# An antibody Fv against a Streptomyces DUF952 protein

A tryptophan one residue from the C terminus marked this site on the target, a DUF952 domain-containing protein from Streptomyces. All structures and outcomes here were computed, and none was checked by experiment.

Target sequence: MIFHVVPLDDWLLAPDRPYSPRVLAEDGFIPCTADEQHALAVADTRFRAAVGPVMALMIDEQRLDARVRWEPAPLIYGRVNRSAVAGMLEVRRDAEGRALALALWS

Starting Fv: VH: EVQLLESGPELVRLGASVKVSCKASGYTFTFVLMYWVKQSHGKSLEWIGYILTYNDRTSYNQKFKGKATLTVDKSSSTAFMHLNSLTSEDSAVYYCARGSNRLIIALIFEYWGQGTSVTVSS VL: DIVMTQAAPSVPVTPGESVSISCRSSKSLHEEDEPDQLYWFLQRPGQSPQLLIYRASDRYSGVPDRFSGSGSGTAFTLRISKVEAEDVGVYYCMQNHEDPLTFGGGTKLDVK

In silico complex, binder last:
């Protein structure tokens, strides 16, 4: 299980297509984390100003069409087929946008 | 089980408008990608557009921009398609369709409504 | 727009035989390291379409093993082995590679 932090609105931009964030086009890969703690840290450092819900996607590497390389954090070299997402966690944030916890999205 | 119940057949005059409904039951309406599809006289299917129930975001086939308007009413779990300025070319069966995944839109067109026949008469 | 072409409007078949239904796209549906976004639907007489195949070759839940999808790029095939009387209807391919989503014209399976 690897994790990717994304604003919900960005995940939903082209919801009937494989997920293709801007960073994939710019950098050639999608940065992920190996665990929830590092995902929470990414949310806290990079998504404080995000408007609306911020999610940590739970991605099953075995269901991914795209190749994953560990350098040392996991990097997805291609679009994410949405069927590879096993679940979502909501980043619980305070009024300043600080990431406090990950909770199952319900 | 997810069920989509569309409104009944419509007989309408040239130049009029019609509103077709698609009521969803069985599961949460929050993260539904609801598609609308036109089928002319037992012929090919045409994608009209979709609406994402979470934020009312729509995407339209350019052919149907200005003709069709997609909306949702979350409180009644109902999607709507409004067709304006009807001509004989608008006579068709109209389907709604969706996937079952409430959080992850991994598969589309899993569930279809029964279809609504719209007949435009002069 | 990607034009989806099903060259045969009708295919006659005898129960127990196998049949193949062809679908061609005017543009490649291929992306590197990804399955092609090609769907197959069956519409039985008087019914709504129902999903059979997605991602060119993945069977939808509950679809019998006698249905299989194959092909890539611009050429796709739905194969029905050991056709049954209940397989009668019109078969449509559809692409979800790019907007607008487009359907083939349909191939009627005429079960004798």
């Amino acid at each position: 299980m690897i994790f990717h932090v994304v604003p919900l609105d960005d995940w939903l931009l082209a919801p009937d297509r494989p997920y293709s964030p801007r960073v994939l086009a710019e950098d050639g890969f999608i940065p992920c984390t190996a665990d929830e703690q590092h995902a929470l840290a990414v949310a806290d450092t990079r998504f404080r100003a995000a408007v609306g819900p911020v999610m940590a996607l739970m991605i099953d590497e075995q269901r991914l069409d795209a190749r994953v390389r560990w350098e040392p954090a996991p990097l997805i070299y291609g679009r994410v087929n949405r069927s590879a997402v096993a679940g979502m966690l909501e980043v619980r944030r305070d009024a300043e946008g600080r990431a406090l916890a990950l909770a199952l999205w319900s | 089980e997810v069920q989509l119940l569309e409104s009944g057949p419509e007989l309408v005059r040239l130049g009029a408008s019609v509103k077709v409904s698609c009521k969803a039951s069985g599961y949460t309406f929050t993260f539904v990608l609801m598609y609308w599809v036109k089928q002319s006289h037992g012929k090919s299917l045409e994608w009209i557009g979709y609406i994402l129930t979470y934020n009312d975001r729509t995407s339209y086939n350019q052919k149907f921009k200005g003709k069709a308007t997609l909306t949702v009413d979350k409180s009644s779990s109902t999607a709507f398609m409004h067709l304006n300025s009807l001509t004989s070319e608008d006579s068709a069966v109209y389907y709604c369709a969706r996937g079952s995944n409430r959080l992850i839109i991994a598969l589309i067109f899993e569930y279809w409504g029964q279809g609504t026949s719209v007949t435009v008469s002069s | 727009d990607i034009v989806m072409t099903q060259a045969a409007p009708s295919v006659p078949v005898t129960p127990g035989e196998s049949v193949s239904i062809s679908c061609r796209s005017s543009k490649s549906l291929h992306e590197e390291d990804e399955p092609d976004q090609l769907y197959w639907f069956l519409q039985r007489p008087g019914q709504s379409p129902q999903l059979l195949i997605y991602r060119a070759s993945d069977r939808y839940s509950g679809v019998p093993d006698r249905f299989s999808g194959s092909g890539s790029g611009t050429a796709f095939t739905l194969r029905i082995s050991k056709v049954e009387a209940e397989d009668v209807g019109v078969y449509y391919c559809m692409q979800n590679h790019e907007d607008p989503l487009t359907f083939g014209g349909g191939t009627k399976l005429d079960v004798k």

Numbering is sequential along each chain. Binder residues carry VH or VL, and unprefixed residues belong to the target.

In the starting design, the first reference, VH Phe31 lay against that tryptophan, Trp105, while CDR-H2 covered helical Leu8 and Leu12. VL supplied salt bridges to Arg17, Asp65 and Arg79.

## Mutant 1

VH Ile104Thr scored about level with the reference, which was kept. This CDR-H3 isoleucine had touched Arg82 and Val85, whereas the smaller threonine reached only Val85. VH Phe31 meanwhile gained contact with Leu12.

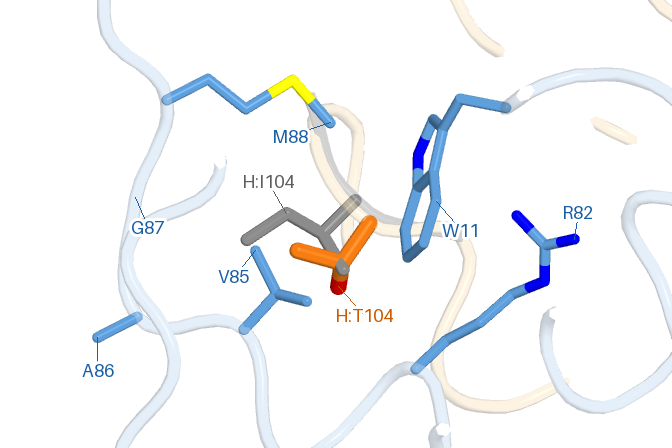
VH Ile104Thr, with the old side chain gray, the new one orange, and target residues including Arg82 and Val85 blue. In every panel, a dashed line is a polar contact in that particular model; the description keeps to bonds found in a majority of the models.

## Mutant 2

Together, VH Leu33Val, VH Tyr35Phe and VH Ile104Pro were computed to be strongly unfavorable, yielding no reliable pose. Phenylalanine lacks the hydroxyl that had bonded to Asp16, and valine may have been too short to cover Pro15 and Asp16.

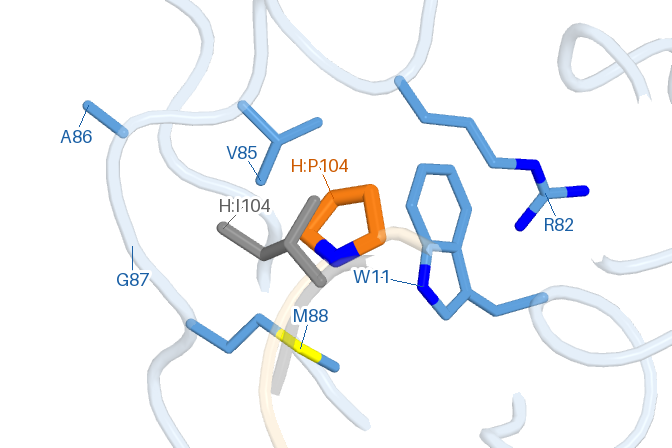
VH Ile104Pro with target Trp11, Arg82 and Val85.

## Mutant 3

VH Ile104Glu, VL Arg55Thr and VL Leu101Glu scored far below the reference, and the Fv could not be placed confidently. Two hydrophobic side chains became acids and the arginine pairing with Asp65 disappeared; any of these could have mattered.

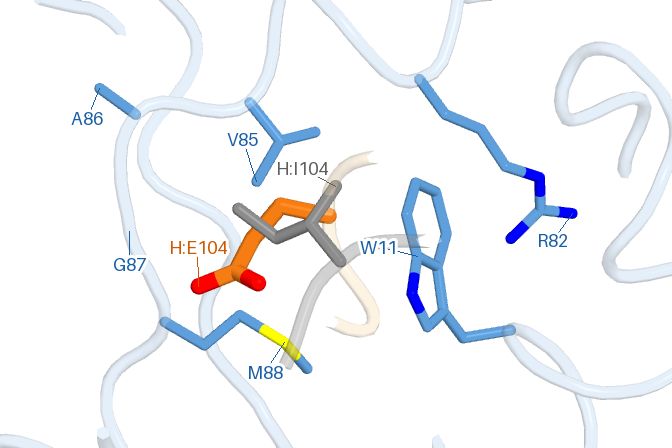
VH Ile104Glu with target Arg82, Val85 and Met88.

## Mutant 4

VH Arg102Trp, in CDR-H3, was computed to be unfavorable. The arginine had only grazed Trp105 and Ser106, and the tryptophan found no consistent partner, so the contacts left the decline unexplained.

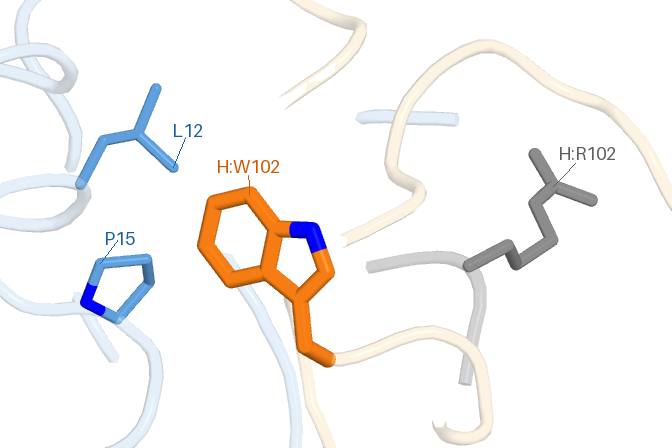
VH Arg102Trp with target Leu12 and Pro15, the old binder superposed on the new pose.

## Mutant 5

VL Pro35Lys scored above the reference and replaced it. The CDR-L1 proline had rested against Asp65, which the lysine merely brushed. A positive charge near that carboxylate, or a freer backbone, may explain the gain.

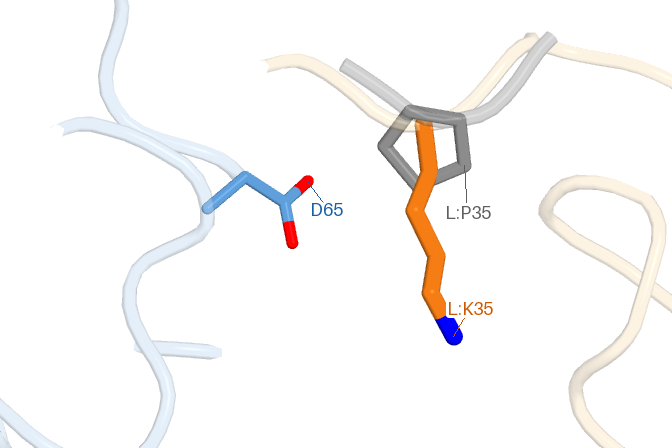
VL Pro35Lys with target Asp65.

## Mutant 6

Combining VH Leu52Met, VH Leu103Arg and VL Lys35Asp was computed to be highly unfavorable. No dependable pose emerged. VH Leu52 had covered Leu12, and VH Leu103 had lain against Leu8, Met88 and Trp105. Arginine probably suited that hydrophobic patch poorly, and the new aspartate may have repelled Asp65.

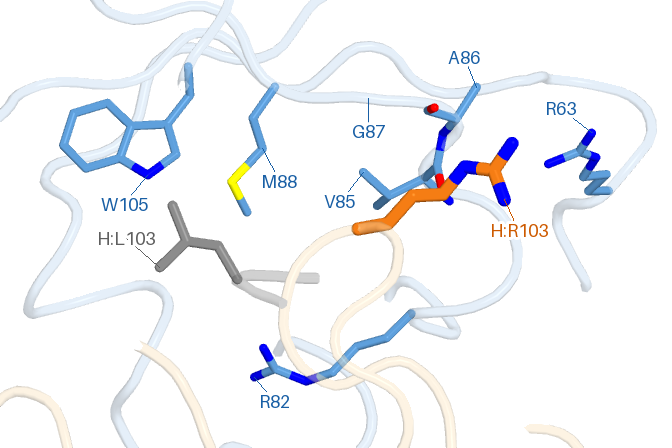
VH Leu103Arg superposed on the earlier pose, with target Met88 and Trp105.

## Mutant 7

With VH Tyr35Arg, VH Tyr54Arg and VL Asp33Gly, the design scored far below the reference. The arginines formed salt bridges to Asp16 and Asp9, respectively, while the glycine exchanged a bridge to Arg67 for a backbone hydrogen bond with Ala66. VH position 54 left Leu8 and Leu12, however, and VH Phe31 left Trp105. The new ion pairs apparently could not offset these losses.

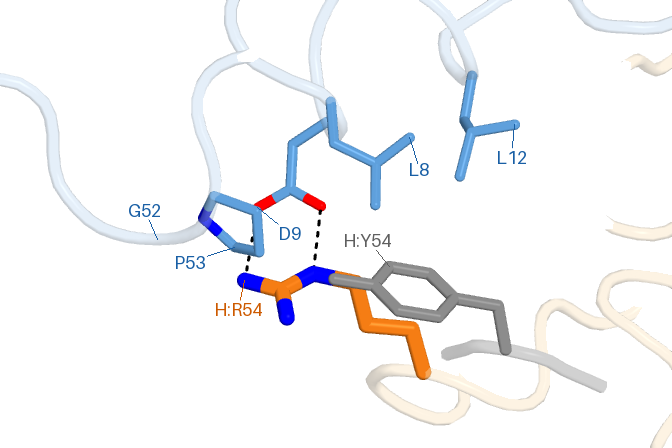
VH Tyr54Arg with target Leu8, Asp9, Leu12 and Pro53.

## Mutant 8

VH Asn55Arg, VH Leu103Met and VL Glu98Tyr were computed to be favorable and entered the reference together. Where asparagine had made no lasting contact, arginine paired with Asp9, which also gained hydrogen bonds from VH Tyr54 and VH Arg57. Methionine preserved contact with Met88 and Trp105, and tyrosine, like the glutamate before it, only skimmed Arg17. The network around Asp9 plausibly outweighed a lost bridge between VL Asp99 and Arg17, though the mutations were not separated here.

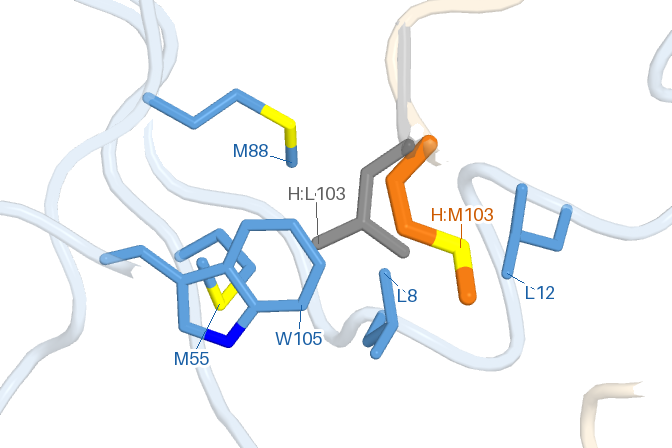
VH Leu103Met with target Leu8, Met88 and Trp105.

## Mutant 9

The mutant carrying VH Arg102Val, VH Ile105Gly and VL Glu34Phe scored above the reference and took its place. Valine settled against Leu12 and Pro15, whereas arginine had hardly reached the target. Glycine gave up the isoleucine's contact with Pro15, and phenylalanine traded a salt bridge to Arg79 for packing against Pro18 and Arg79. The added nonpolar contacts may have more than covered the losses, which included the hydrogen bond from VH Tyr35 to Asp16.

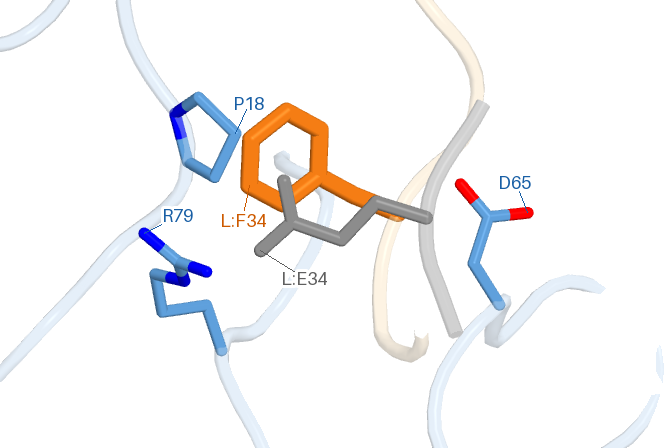
VL Glu34Phe with target Pro18, Asp65 and Arg79.

## Mutant 10

In CDR-L3, VL His97Leu, VL Tyr98Glu and VL Leu101Asn scored below the reference. The leucine gained a backbone hydrogen bond to Arg17, the glutamate kept one, and the asparagine stayed peripheral. Packing against Asp9 and Arg79 thinned elsewhere, perhaps reflecting a shift of the whole Fv.

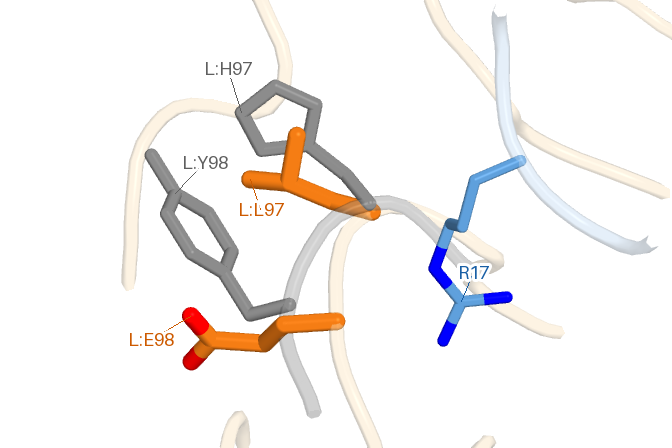
VL Tyr98Glu and VL His97Leu with target Arg17.

## Mutant 11

VH Phe31Tyr, VH Leu107Gln and VL Asp99Gly were computed to be unfavorable. The CDR-H1 ring kept Leu12 and Trp105 but lost Leu8, possibly because a hydroxyl fitted that nonpolar surface less well. The other two positions made little or no contact before or after.

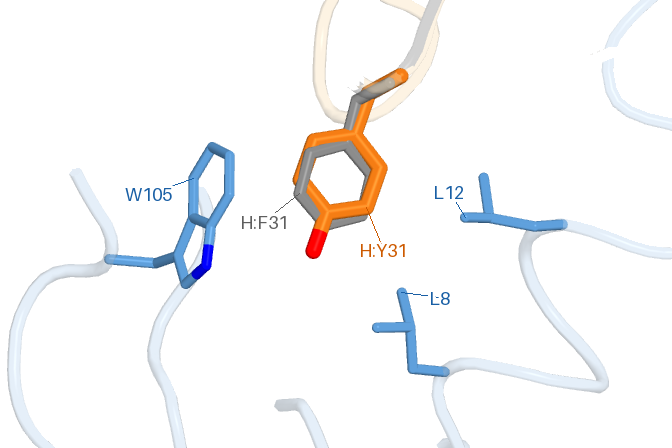
VH Phe31Tyr with target Leu8, Leu12 and Trp105.

## Mutant 12

Introduced together, VH Tyr54Arg, VL Lys35Asn and VL Arg55Ser scored far below the reference, leaving the pose uncertain. The tyrosine had spanned Leu8, Asp9 and Leu12, and both VL residues had engaged Asp65, so two separate anchors were probably disturbed.

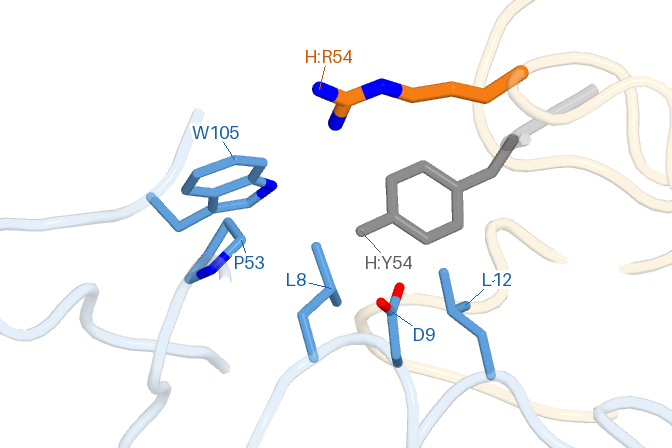
VH Tyr54Arg with target Leu8, Asp9 and Leu12.

## Mutant 13

The set of VH Phe31Tyr, VL Glu31Asn and VL Asn96Arg was computed to be strongly unfavorable and gave no trustworthy pose. It removed an acid paired with Arg79, and a long arginine was unlikely to reproduce the hydrogen bonds from VL Asn96 to Asp16 and Arg17.

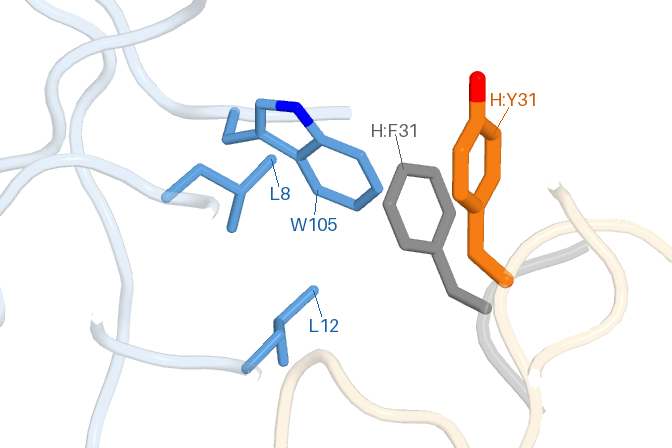
VH Phe31Tyr superposed on the earlier pose, with target Leu8, Leu12 and Trp105.

## Mutant 14

On its own, the reversion VL Tyr98Glu scored below the reference. The position's backbone hydrogen bond to Arg17 faded, and VL Asn96 lost a bond to Asp16. This supported tyrosine despite the appeal of an acid beside Arg17. The cause remained unclear, since glutamate had kept that backbone bond in mutant 10.

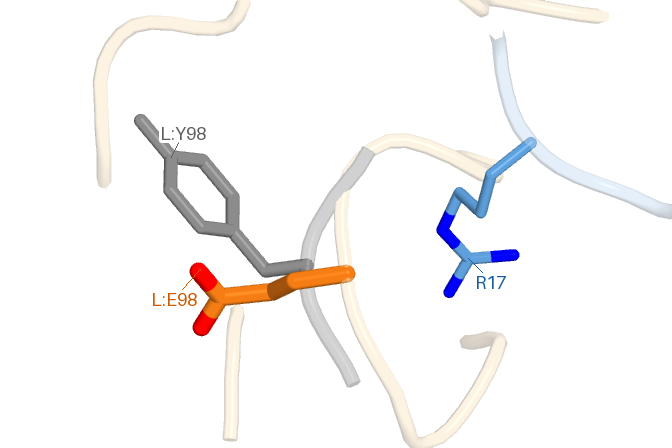
VL Tyr98Glu with target Arg17.

## Mutant 15

VH Leu52Glu, VL Arg55His and VL Tyr98Met were computed to be highly unfavorable, with no convincing placement of the Fv. The leucine had covered Leu12 and Pro15, where burying a carboxylate would probably be costly. Histidine, shorter and mostly neutral, was also an unlikely substitute in the bridge to Asp65.

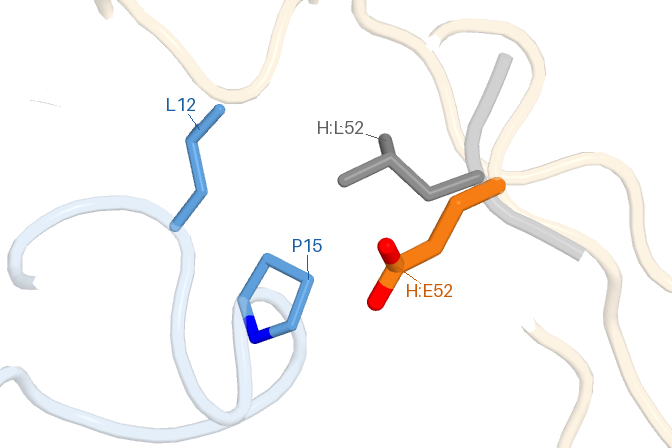
VH Leu52Glu with target Leu12 and Pro15.

## Mutant 16

At the same positions, VH Leu52Asp, VL Arg55Leu and VL Tyr98Phe scored far below the reference. The pose was again unresolved. Keeping a ring near Arg17 did not rescue a design that presumably suffered from the acid facing Leu12 and the missing bridge to Asp65.

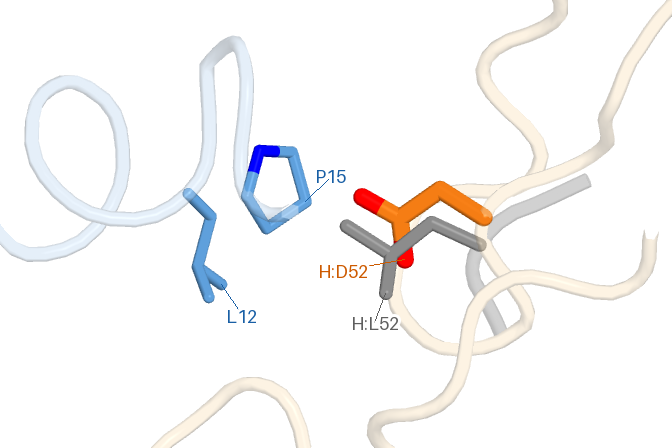
VH Leu52Asp with target Leu12 and Pro15.

## Mutant 17

Making VH Phe31Val, VH Val102Ala and VL Arg55Gly was computed to be strongly unfavorable. Valine retained Leu12 but lost Leu8 and Trp105, alanine scarcely reached Leu12 and Pro15, and glycine abandoned Asp65. Each truncation removed contact, so all three may have contributed.

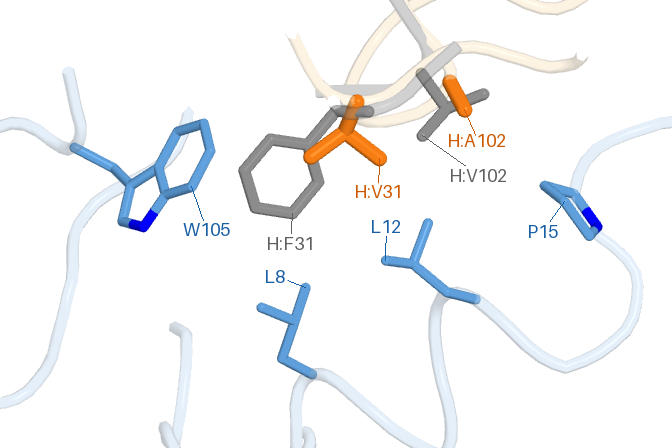
VH Val102Ala and VH Phe31Val with target Leu8, Leu12, Pro15 and Trp105.

## What the predictions favored

Mutant 9 was the best design, scoring far above the start with a confidently predicted interface. It carried Asn55Arg, Arg102Val, Leu103Met and Ile105Gly in VH, and Glu34Phe, Pro35Lys and Glu98Tyr in VL.

Final Fv: VH: EVQLLESGPELVRLGASVKVSCKASGYTFTFVLMYWVKQSHGKSLEWIGYILTYRDRTSYNQKFKGKATLTVDKSSSTAFMHLNSLTSEDSAVYYCARGSNVMIGALIFEYWGQGTSVTVSS VL: DIVMTQAAPSVPVTPGESVSISCRSSKSLHEEDFKDQLYWFLQRPGQSPQLLIYRASDRYSGVPDRFSGSGSGTAFTLRISKVEAEDVGVYYCMQNHYDPLTFGGGTKLDVK

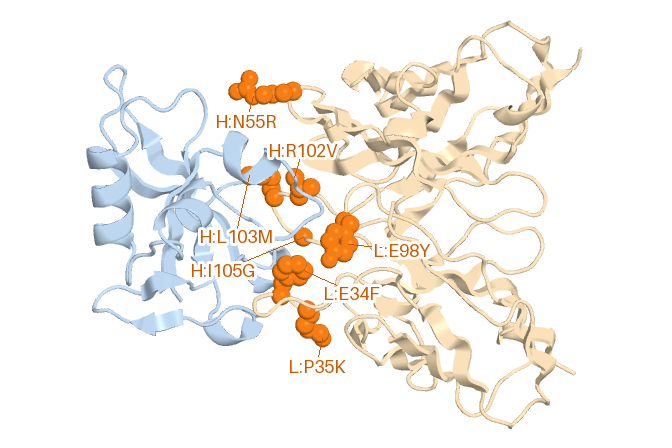
The final complex, with the target pale blue, the binder pale orange and side chains differing from the start as orange spheres.

The predictions favored nonpolar cover over Leu8, Leu12, Pro15, Met88 and Trp105, supplied by aromatic VH Phe31 and VH Tyr54 alongside VH Leu52, VH Val102 and VH Met103. Beyond that patch they favored complementary charges: VH Arg55 and VH Arg57 at Asp9, VL Lys35 and VL Arg55 at Asp65, and VL Glu31 and VL Asp33 at Arg79. VL Phe34 added a ring against Pro18, while compact, polar VL Asn96 engaged Asp16 and Arg17, with tyrosine preferred over glutamate at VL position 98.

The changes to avoid were charges facing the hydrophobic patch, smaller side chains over it, and loss of VL Arg55. Every mutant lacking that arginine scored far below its reference, although all these warnings came from combined mutations. New salt bridges appeared worthwhile only when the nonpolar cover survived.